Biochemist: Our target is a phosphoenolpyruvate--glycerone phosphotransferase from the Terrabacteria group, and the binder is a helical minibinder of 80 residues.

Target sequence: MSRVGGCRASTQSRSRKEASLVGLVLVSHSEQLVAGLGAIVAQFGGSEVPVALAGGTEDGRIGTTAPRIESAIRSVLADGAEGAVVLLDFGSALLSLEVALEMLEPEDRARVRVSDAPLVEGAFLAGVQASTGASLDDVAEAARGWQSLPKVPEA

Starting binder: QEERVIRELKRMAENGDSYEAIVAYIAREVPGATERALRGLRNVLKRNEGSPDMYFVAKAQFRAILRQARKRAEEEADDQ

Backbone model:
Amino acid sequence: MSRVGGCRASTQSRSRKEASLVGLVLVSHSEQLVAGLGAIVAQFGGSEVPVALAGGTEDGRIGTTAPRIESAIRSVLADGAEGAVVLLDFGSALLSLEVALEMLEPEDRARVRVSDAPLVEGAFLAGVQASTGASLDDVAEAARGWQSLPKVPEA
Amino acid sequence: QEERVIRELKRMAENGDSYEAIVAYIAREVPGATERALRGLRNVLKRNEGSPDMYFVAKAQFRAILRQARKRAEEEADDQ
Repeated sequence: MSRVGGCRASTQSRSRKEASLVGLVLVSHSEQLVAGLGAIVAQFGGSEVPVALAGGTEDGRIGTTAPRIESAIRSVLADGAEGAVVLLDFGSALLSLEVALEMLEPEDRARVRVSDAPLVEGAFLAGVQASTGASLDDVAEAARGWQSLPKVPEA
Repeated sequence: QEERVIRELKRMAENGDSYEAIVAYIAREVPGATERALRGLRNVLKRNEGSPDMYFVAKAQFRAILRQARKRAEEEADDQ
């Protein structure tokens, strides 16, 4: 009935049994940009949310590559995440992302949502919502709530 | 109701109330909040205690928790 002994010993053993959180994949032409954004998400959304970064090229230049995006998605899904929400900056990042999605098995692809939210605001909102344990669709929807967070008050 | 809570969170953060007090307040105002969400809230507020962003962080967390609780309640009402 009550698990008195479990309280003392069970603190560390629960990591594998915790419900997987929806993770984020942050895609940008800039490696430095997504690294900084990842730090923001960890600070304000919580460190338990899986976050993988796909910024820049392998040699640190401005750009995107499909294999890097694919690896980031697989990393999030491998952490036991229910799914992944992808946020991206612009332009050919979408093209690289579409190629990366084609590299995935259909079952994994079905666990991915691509967000049209602005990269910074969407990542913050999605991260905060994911930290509550929300479903994949709810996290993706939360990213789209950026319009209700004005940064500059109306006059 | 939501605006009243947000105003109170601002006062609490600006007054330097402890992160425990803010967690307790949010838990009382969102009775549908899950243990997972409240654990996350506690960890995030502790990490940001003393920061000028404490109000912003508390507000964002409250809204996410409230949204989740409302979505769960809507799903129960629509289940038939």

Where do they meet?

Structural biologist: The binder's third and fourth helices cover a largely helical site. The target offers hydrophobic Phe44, Phe124 and Val128, polar Gln43, Ser131 and Thr132, and acidic Glu18 and Asp138. Every structure and binding effect here is predicted, not measured. Each mutant is made from, and compared with, the best binder so far, which we call the template.

Biochemist: Binder Asn48 hydrogen-bonds to target Gln43 and rests against Phe44, while Arg67 touches target Glu141. Tell me if asparagine 48 to phenylalanine with arginine 67 to tryptophan compromises binding.

Structural biologist: Yes, predicted binding is severely compromised. Phe48 lies against target Gln43 and Phe44 without hydrogen bonds, and Trp67 only grazes the target. Losing the amide's bonds may be the cost, though neither mutation is isolated.

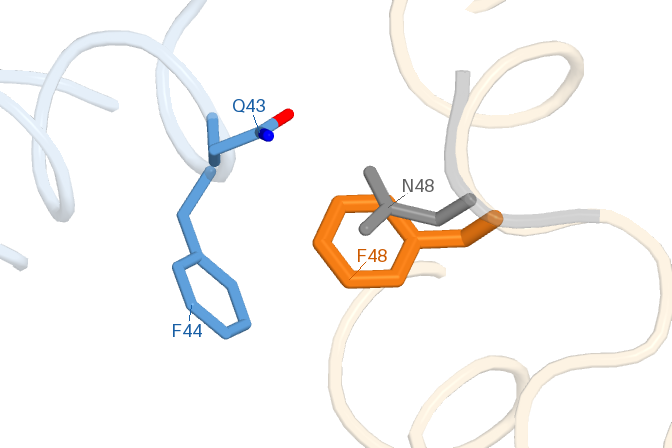
Asparagine 48 to phenylalanine beside target Gln43 and Phe44, with the old side chain gray, the new one orange and target residues blue. Only one of the repeated predictions is pictured each time, with dashes for its possible hydrogen bonds; some don't hold up in repeat predictions, and the text doesn't count them.

Biochemist: Ala37 sits against target Thr132. Suppose someone changes alanine 37 to threonine. Is that an upgrade?

Structural biologist: No, a large predicted downgrade. Thr37 makes no lasting contact, and the binder shifts, breaking Asn48's bond to the target Gln43 backbone. A branched side chain probably doesn't fit here.

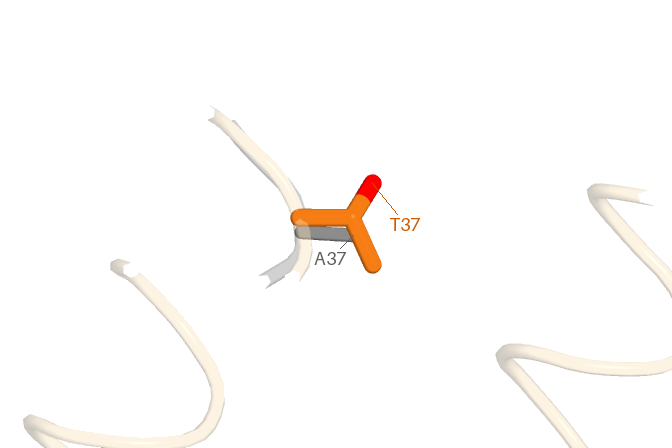
Alanine 37 to threonine, with the old binder overlaid on the new pose.

Biochemist: Gly40 has no steady partner. Rate glycine 40 to alanine: helps, hurts, or neutral?

Structural biologist: It helps greatly in the prediction, and this becomes the template. Ala40 meets target Ser131, while binder Arg47 gains bonds to the backbone of target Ala42 and Gln43. The methyl likely fills a small gap, and alanine also favors a helix more than glycine does.

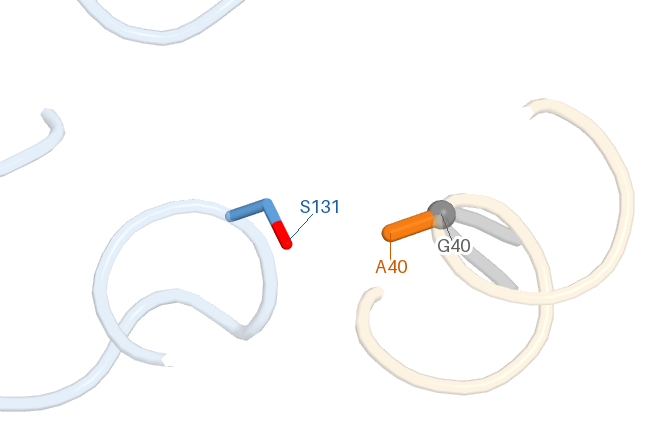
Glycine 40 to alanine beside target Ser131.

Biochemist: Phe56 leans on target Phe124. Is phenylalanine 56 to leucine deleterious to binding?

Structural biologist: No, it is predicted to be neutral, so the template stays. Leucine reaches the same ring, suggesting that this contact needs no aromatic partner.

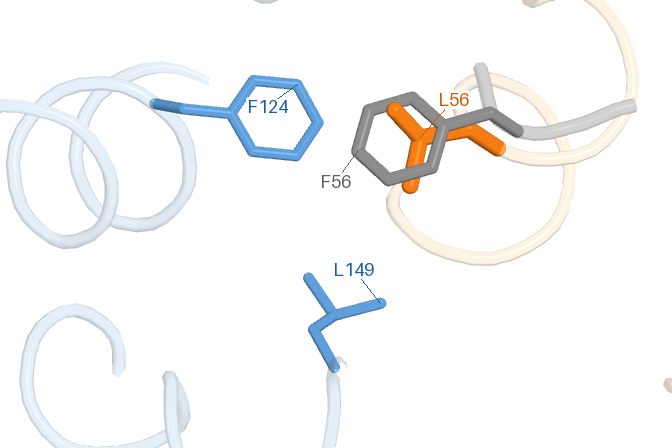
Phenylalanine 56 to leucine near target Phe124 and Leu149.

Biochemist: Take isoleucine 22 to threonine, arginine 47 to glutamine, arginine 63 to leucine and arginine 67 to aspartate. Ile22 has no stable target contact, Arg47 bonds to target Ala42 and Gln43, Arg63 brushes target Ser148 and Leu149, and Arg67 now meets target Gln129 and Ala142. Is this mutant tighter or looser than the template?

Structural biologist: Neither; predicted affinity is similar, and it isn't kept. Gln47 retains the backbone bonds and Asp67 bonds to target Gln129, although binder Ala64 loses contacts. These arginines' charges seem dispensable.

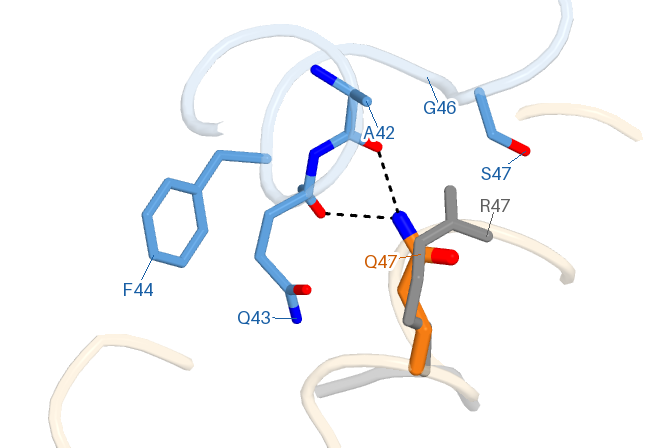
Arginine 47 to glutamine near target Ala42, Gln43 and Phe44.

Biochemist: Given Arg47's bonds to the target backbone, tell me if arginine 47 to methionine compromises binding.

Structural biologist: No, modelled binding is intact, and the template is unchanged. Met47 lies against target Gln43 without those bonds, so they apparently add little, perhaps because water satisfies the backbone equally well.

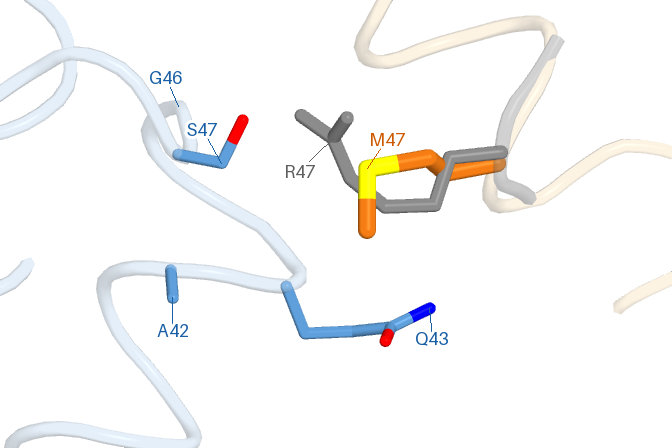
Arginine 47 to methionine near target Ala42 and Gln43.

Biochemist: Arg39 currently lacks a steady partner, and Ala64 nestles against target Val128 and Gln129. Would arginine 39 to lysine with alanine 64 to lysine be an upgrade?

Structural biologist: No, a steep computed downgrade. The mutant cannot be placed reliably on the target. I suspect lysine is too long for the space at 64, but the pair doesn't separate the effects.

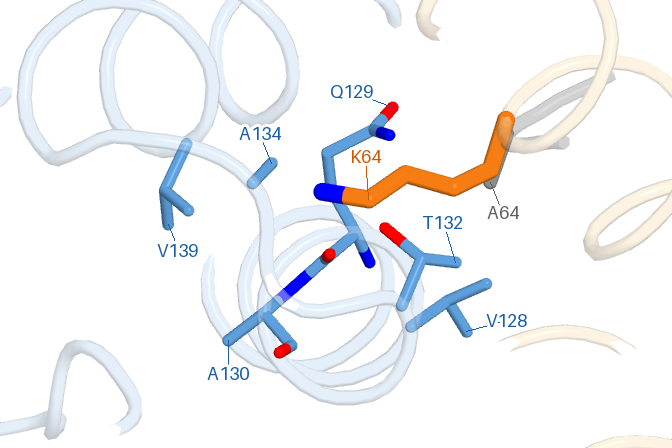
Alanine 64 to lysine, overlaid on the earlier pose near target Val128, Gln129 and Thr132.

Biochemist: Back to Arg47, bonded to target Ala42 and Gln43. Rate arginine 47 to lysine: helps, hurts, or neutral?

Structural biologist: Neutral by prediction, so it isn't adopted. Lys47 keeps the bond to Ala42 and still touches Gln43, which fits a tolerant position.

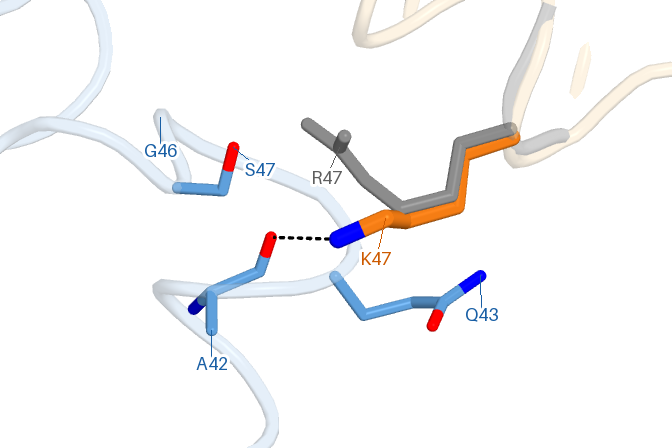
Arginine 47 to lysine near target Ala42 and Gln43.

Biochemist: Arg67 hydrogen-bonds to target Gln129 and touches Ala142. Is arginine 67 to asparagine deleterious?

Structural biologist: No, the computed effect is neutral, and the template stands. The shorter amide still bonds to Gln129, so the lost Ala142 contact seems to matter little.

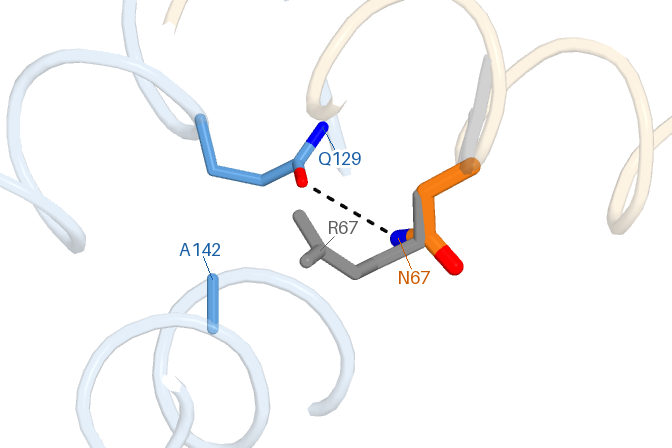
Arginine 67 to asparagine near target Gln129 and Ala142.

Biochemist: Lys59 and Arg63 both graze target Leu149, and Arg63 also Ser148. With lysine 59 to valine and arginine 63 to leucine, is binding tighter or looser?

Structural biologist: Far looser, as predicted, with no dependable pose. Such faint contacts don't explain it. Leu63 is tolerated in an earlier combination, so valine's poor fit to helices is a possible cause.

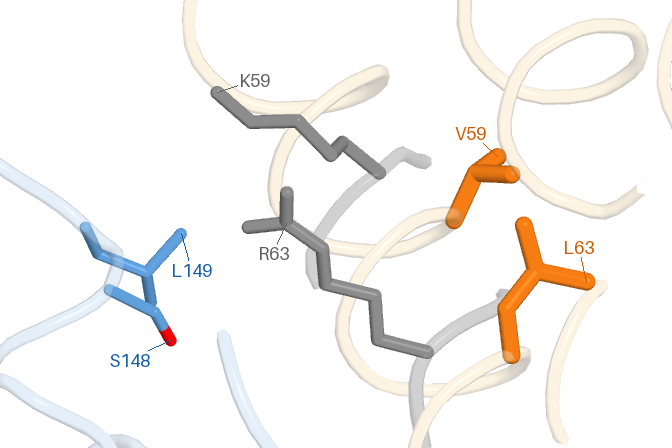
Lysine 59 to valine and arginine 63 to leucine, overlaid on the earlier pose near target Ser148 and Leu149.

Biochemist: Arg36 forms a salt bridge with target Glu18 and bonds to the Ala19 backbone. Ala40 meets target Ser131, Val57 meets target Phe44, and Lys59 skims target Leu149. Tell me if arginine 36 to isoleucine, alanine 40 to leucine, valine 57 to tryptophan and lysine 59 to tyrosine together compromise binding.

Structural biologist: Yes, expected binding suffers badly, and no clear pose emerges. Isoleucine cannot replace arginine's polar bonds, and bulk at 40 and 57 may hold the helices off the target.

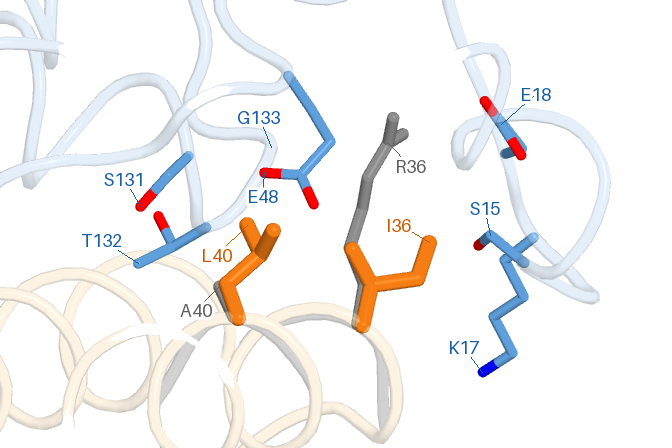
Arginine 36 to isoleucine and alanine 40 to leucine, overlaid on the earlier pose near target Glu18, Ser131 and Thr132.

Biochemist: Arg36 pairs with target Glu18, Arg47 and Asn48 bond to target Gln43, and Gln68 bonds to target Thr132. Suppose we have arginine 36 to tryptophan, arginine 47 to aspartate, asparagine 48 to threonine and glutamine 68 to histidine. An upgrade?

Structural biologist: No, a major predicted downgrade, with the binder's placement uncertain. Several polar anchors probably go at once, and no single mutation can be blamed.

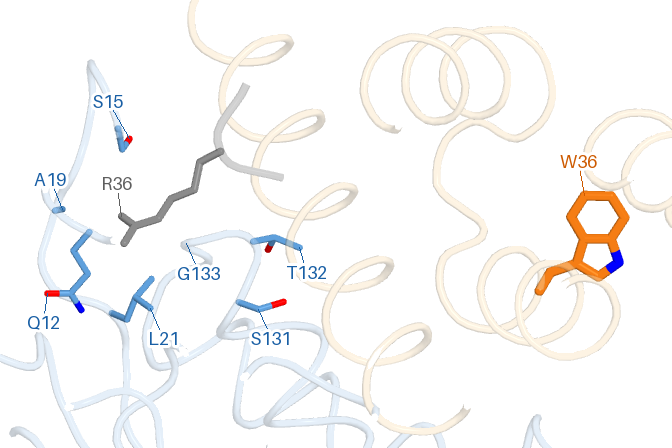
Arginine 36 to tryptophan, overlaid on the earlier pose near target Ala19, Leu21 and Thr132.

Biochemist: Gln68 bonds to target Thr132, and Lys71 touches target Asp138. Rate glutamine 68 to histidine with lysine 71 to arginine: helps, hurts, or neutral?

Structural biologist: It helps predicted binding, and both enter the template. His68 trades the hydrogen bonds for packing against target Thr132, Gly133 and Ala134, while Arg71 forms a salt bridge with Asp138. A flat ring may suit that loop, and a guanidinium group pairs well with a carboxylate. Either could supply the gain.

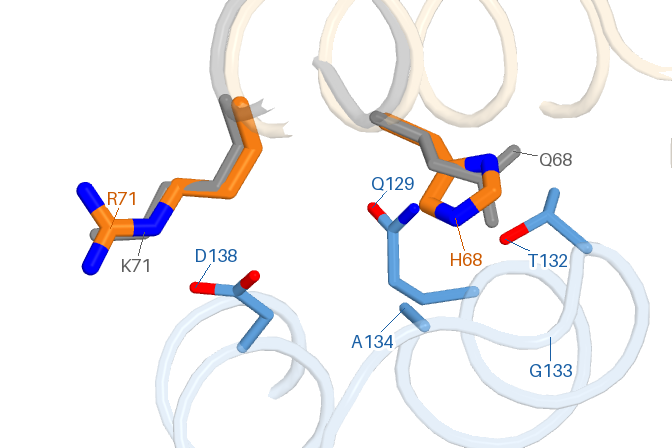
Glutamine 68 to histidine and lysine 71 to arginine near target Thr132, Gly133, Ala134 and Asp138.

Biochemist: Consider arginine 47 to glutamate, phenylalanine 56 to leucine, glutamine 61 to histidine and arginine 67 to tyrosine. Arg47 bonds to target Ala42 and Gln43, Phe56 touches target Phe124, Gln61 touches target Val128, and Arg67 now meets target Asp138 and Glu141. Is the set deleterious?

Structural biologist: No, it is predicted to be advantageous, and all four carry forward. His61 keeps the Val128 contact, reaches target Gly45 and hydrogen-bonds to the target Phe44 backbone. Tyr67 bonds to Asp138, Glu47 bonds through its own backbone to Gln43, and Leu56 only brushes Phe124. Since earlier changes at 47 and 56 are neutral, I suspect Tyr67, or His61 bridging two stretches of the target, but neither is isolated.

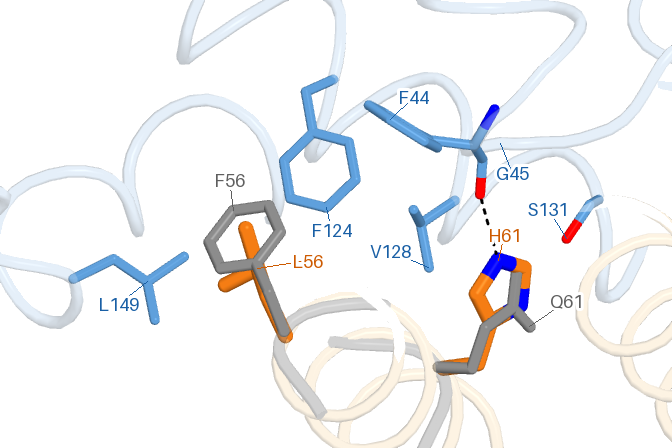
Glutamine 61 to histidine and phenylalanine 56 to leucine near target Phe44, Gly45, Phe124 and Val128.

Biochemist: Arg36 and Arg39 both pair with target Glu18, Ala37 touches target Thr132, and Val57 touches target Phe44. With arginine 36 to alanine, alanine 37 to glutamine, arginine 39 to tyrosine and valine 57 to tryptophan, is the mutant tighter or looser?

Structural biologist: Much looser in the prediction, and it has no trustworthy pose. Both partners of Glu18 disappear while two compact residues grow, so lost charge pairing and crowding are both plausible.

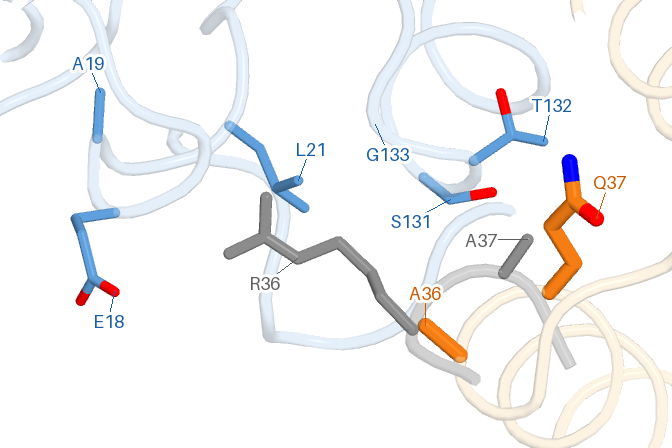
Arginine 36 to alanine and alanine 37 to glutamine, overlaid on the earlier pose near target Glu18, Leu21 and Thr132.

Biochemist: Leu56 skims target Phe124, and His61 spans target Phe44, Gly45 and Val128. Tell me if leucine 56 to glutamine with histidine 61 to asparagine compromises binding.

Structural biologist: Yes, computed binding is weaker, so the template stays. Gln56 has no steady contact, Asn61 retains only Val128, and binder Glu47 loses its bond to target Gln43. Asparagine is probably too short to bridge, though polarity at 56 may contribute.

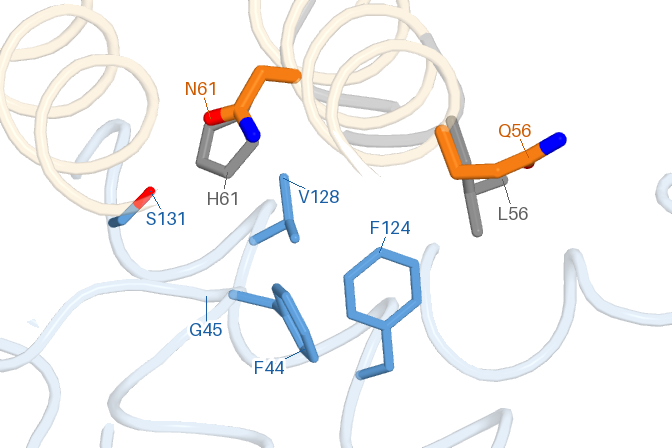
Histidine 61 to asparagine and leucine 56 to glutamine near target Phe44, Gly45, Phe124 and Val128.

Biochemist: Lys59 hardly reaches target Leu149. Suppose someone changes lysine 59 to phenylalanine. Is that an upgrade?

Structural biologist: No, the prediction is more of a wash, and it isn't kept. Phe59 also just grazes Leu149, so the ring apparently finds little to cover, and lysine itself seems unnecessary.

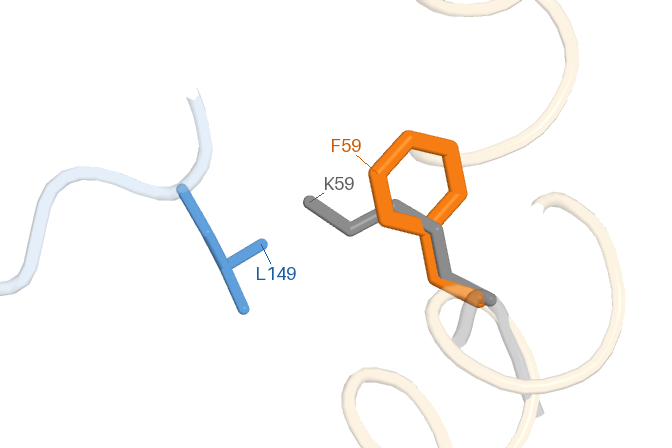
Lysine 59 to phenylalanine near target Leu149.

Biochemist: Binder Val44 rests on target Phe44. Rate valine 44 to threonine: helps, hurts, or neutral?

Structural biologist: Neutral as modelled, so valine stays. Threonine keeps the contact, probably because its branched shape is so similar.

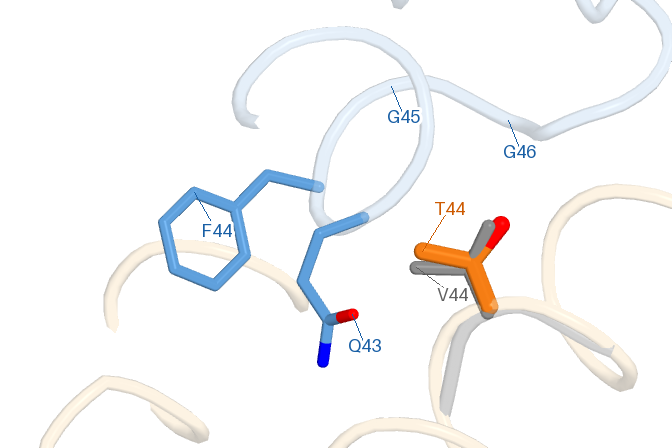
Valine 44 to threonine near target Gln43, Phe44 and Gly45.

Biochemist: Arg39 pairs with target Glu18, loop residue Asp53 touches target Phe44, Ala60 meets target Phe124 and Val128, and Arg63 grazes target Ser148 and Leu149. Are arginine 39 to leucine, aspartate 53 to glutamate, alanine 60 to lysine and arginine 63 to glutamine deleterious together?

Structural biologist: No, they are predicted to be neutral and aren't adopted. Leu39 and Gln63 make no steady contact, and binder Arg36 also lets go of Glu18. Glu53 stays on Phe44, while Lys60 lies along target Phe124 and Leu125. Either those salt bridges are dispensable or the new packing compensates.

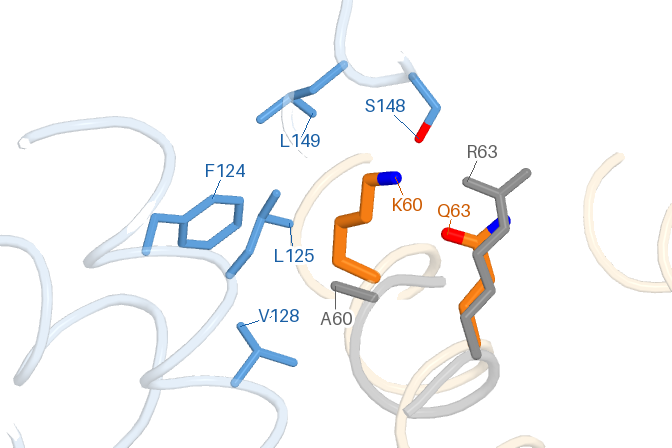
Alanine 60 to lysine and arginine 63 to glutamine near target Phe124, Leu125, Val128 and Leu149.

Biochemist: Which design comes out best overall?

Structural biologist: The current template, whose predicted binding is far better than the starting binder's. It carries Ala40, Glu47, Leu56, His61, Tyr67, His68 and Arg71.

Final binder: QEERVIRELKRMAENGDSYEAIVAYIAREVPGATERALRALRNVLKENEGSPDMYLVAKAHFRAILYHARRRAEEEADDQ

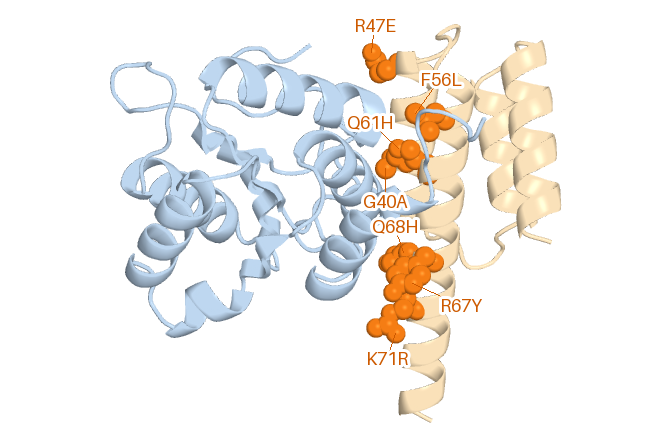
The final complex, with the target pale blue, the binder pale orange and side chains that differ from the start as orange spheres.

Biochemist: So what does this target want from a binder?

Structural biologist: The predictions favor small side chains where the helices approach closely: alanine at 37, 40 and probably 64, facing the target from Val128 to Thr132. Alanine at 40 is the only gain traced to a single mutation. Around target Gln43 and Phe44, they favor compact residues at binder 44 and 57, hydrogen-bonding asparagine at 48 and bridging histidine at 61. The best design also sets histidine at 68 against the target loop, tyrosine at 67 and arginine at 71 against target Asp138, and arginine at 36 near target Glu18 and Ala19, though support for these comes from combined mutations.

Binder position 47 accepts varied chemistry, and 56 takes leucine or phenylalanine. The predictions argue against threonine at 37 and, less certainly, against bulk at 40, 57 or 64, valine at 59, and replacing Arg36 or Asn48.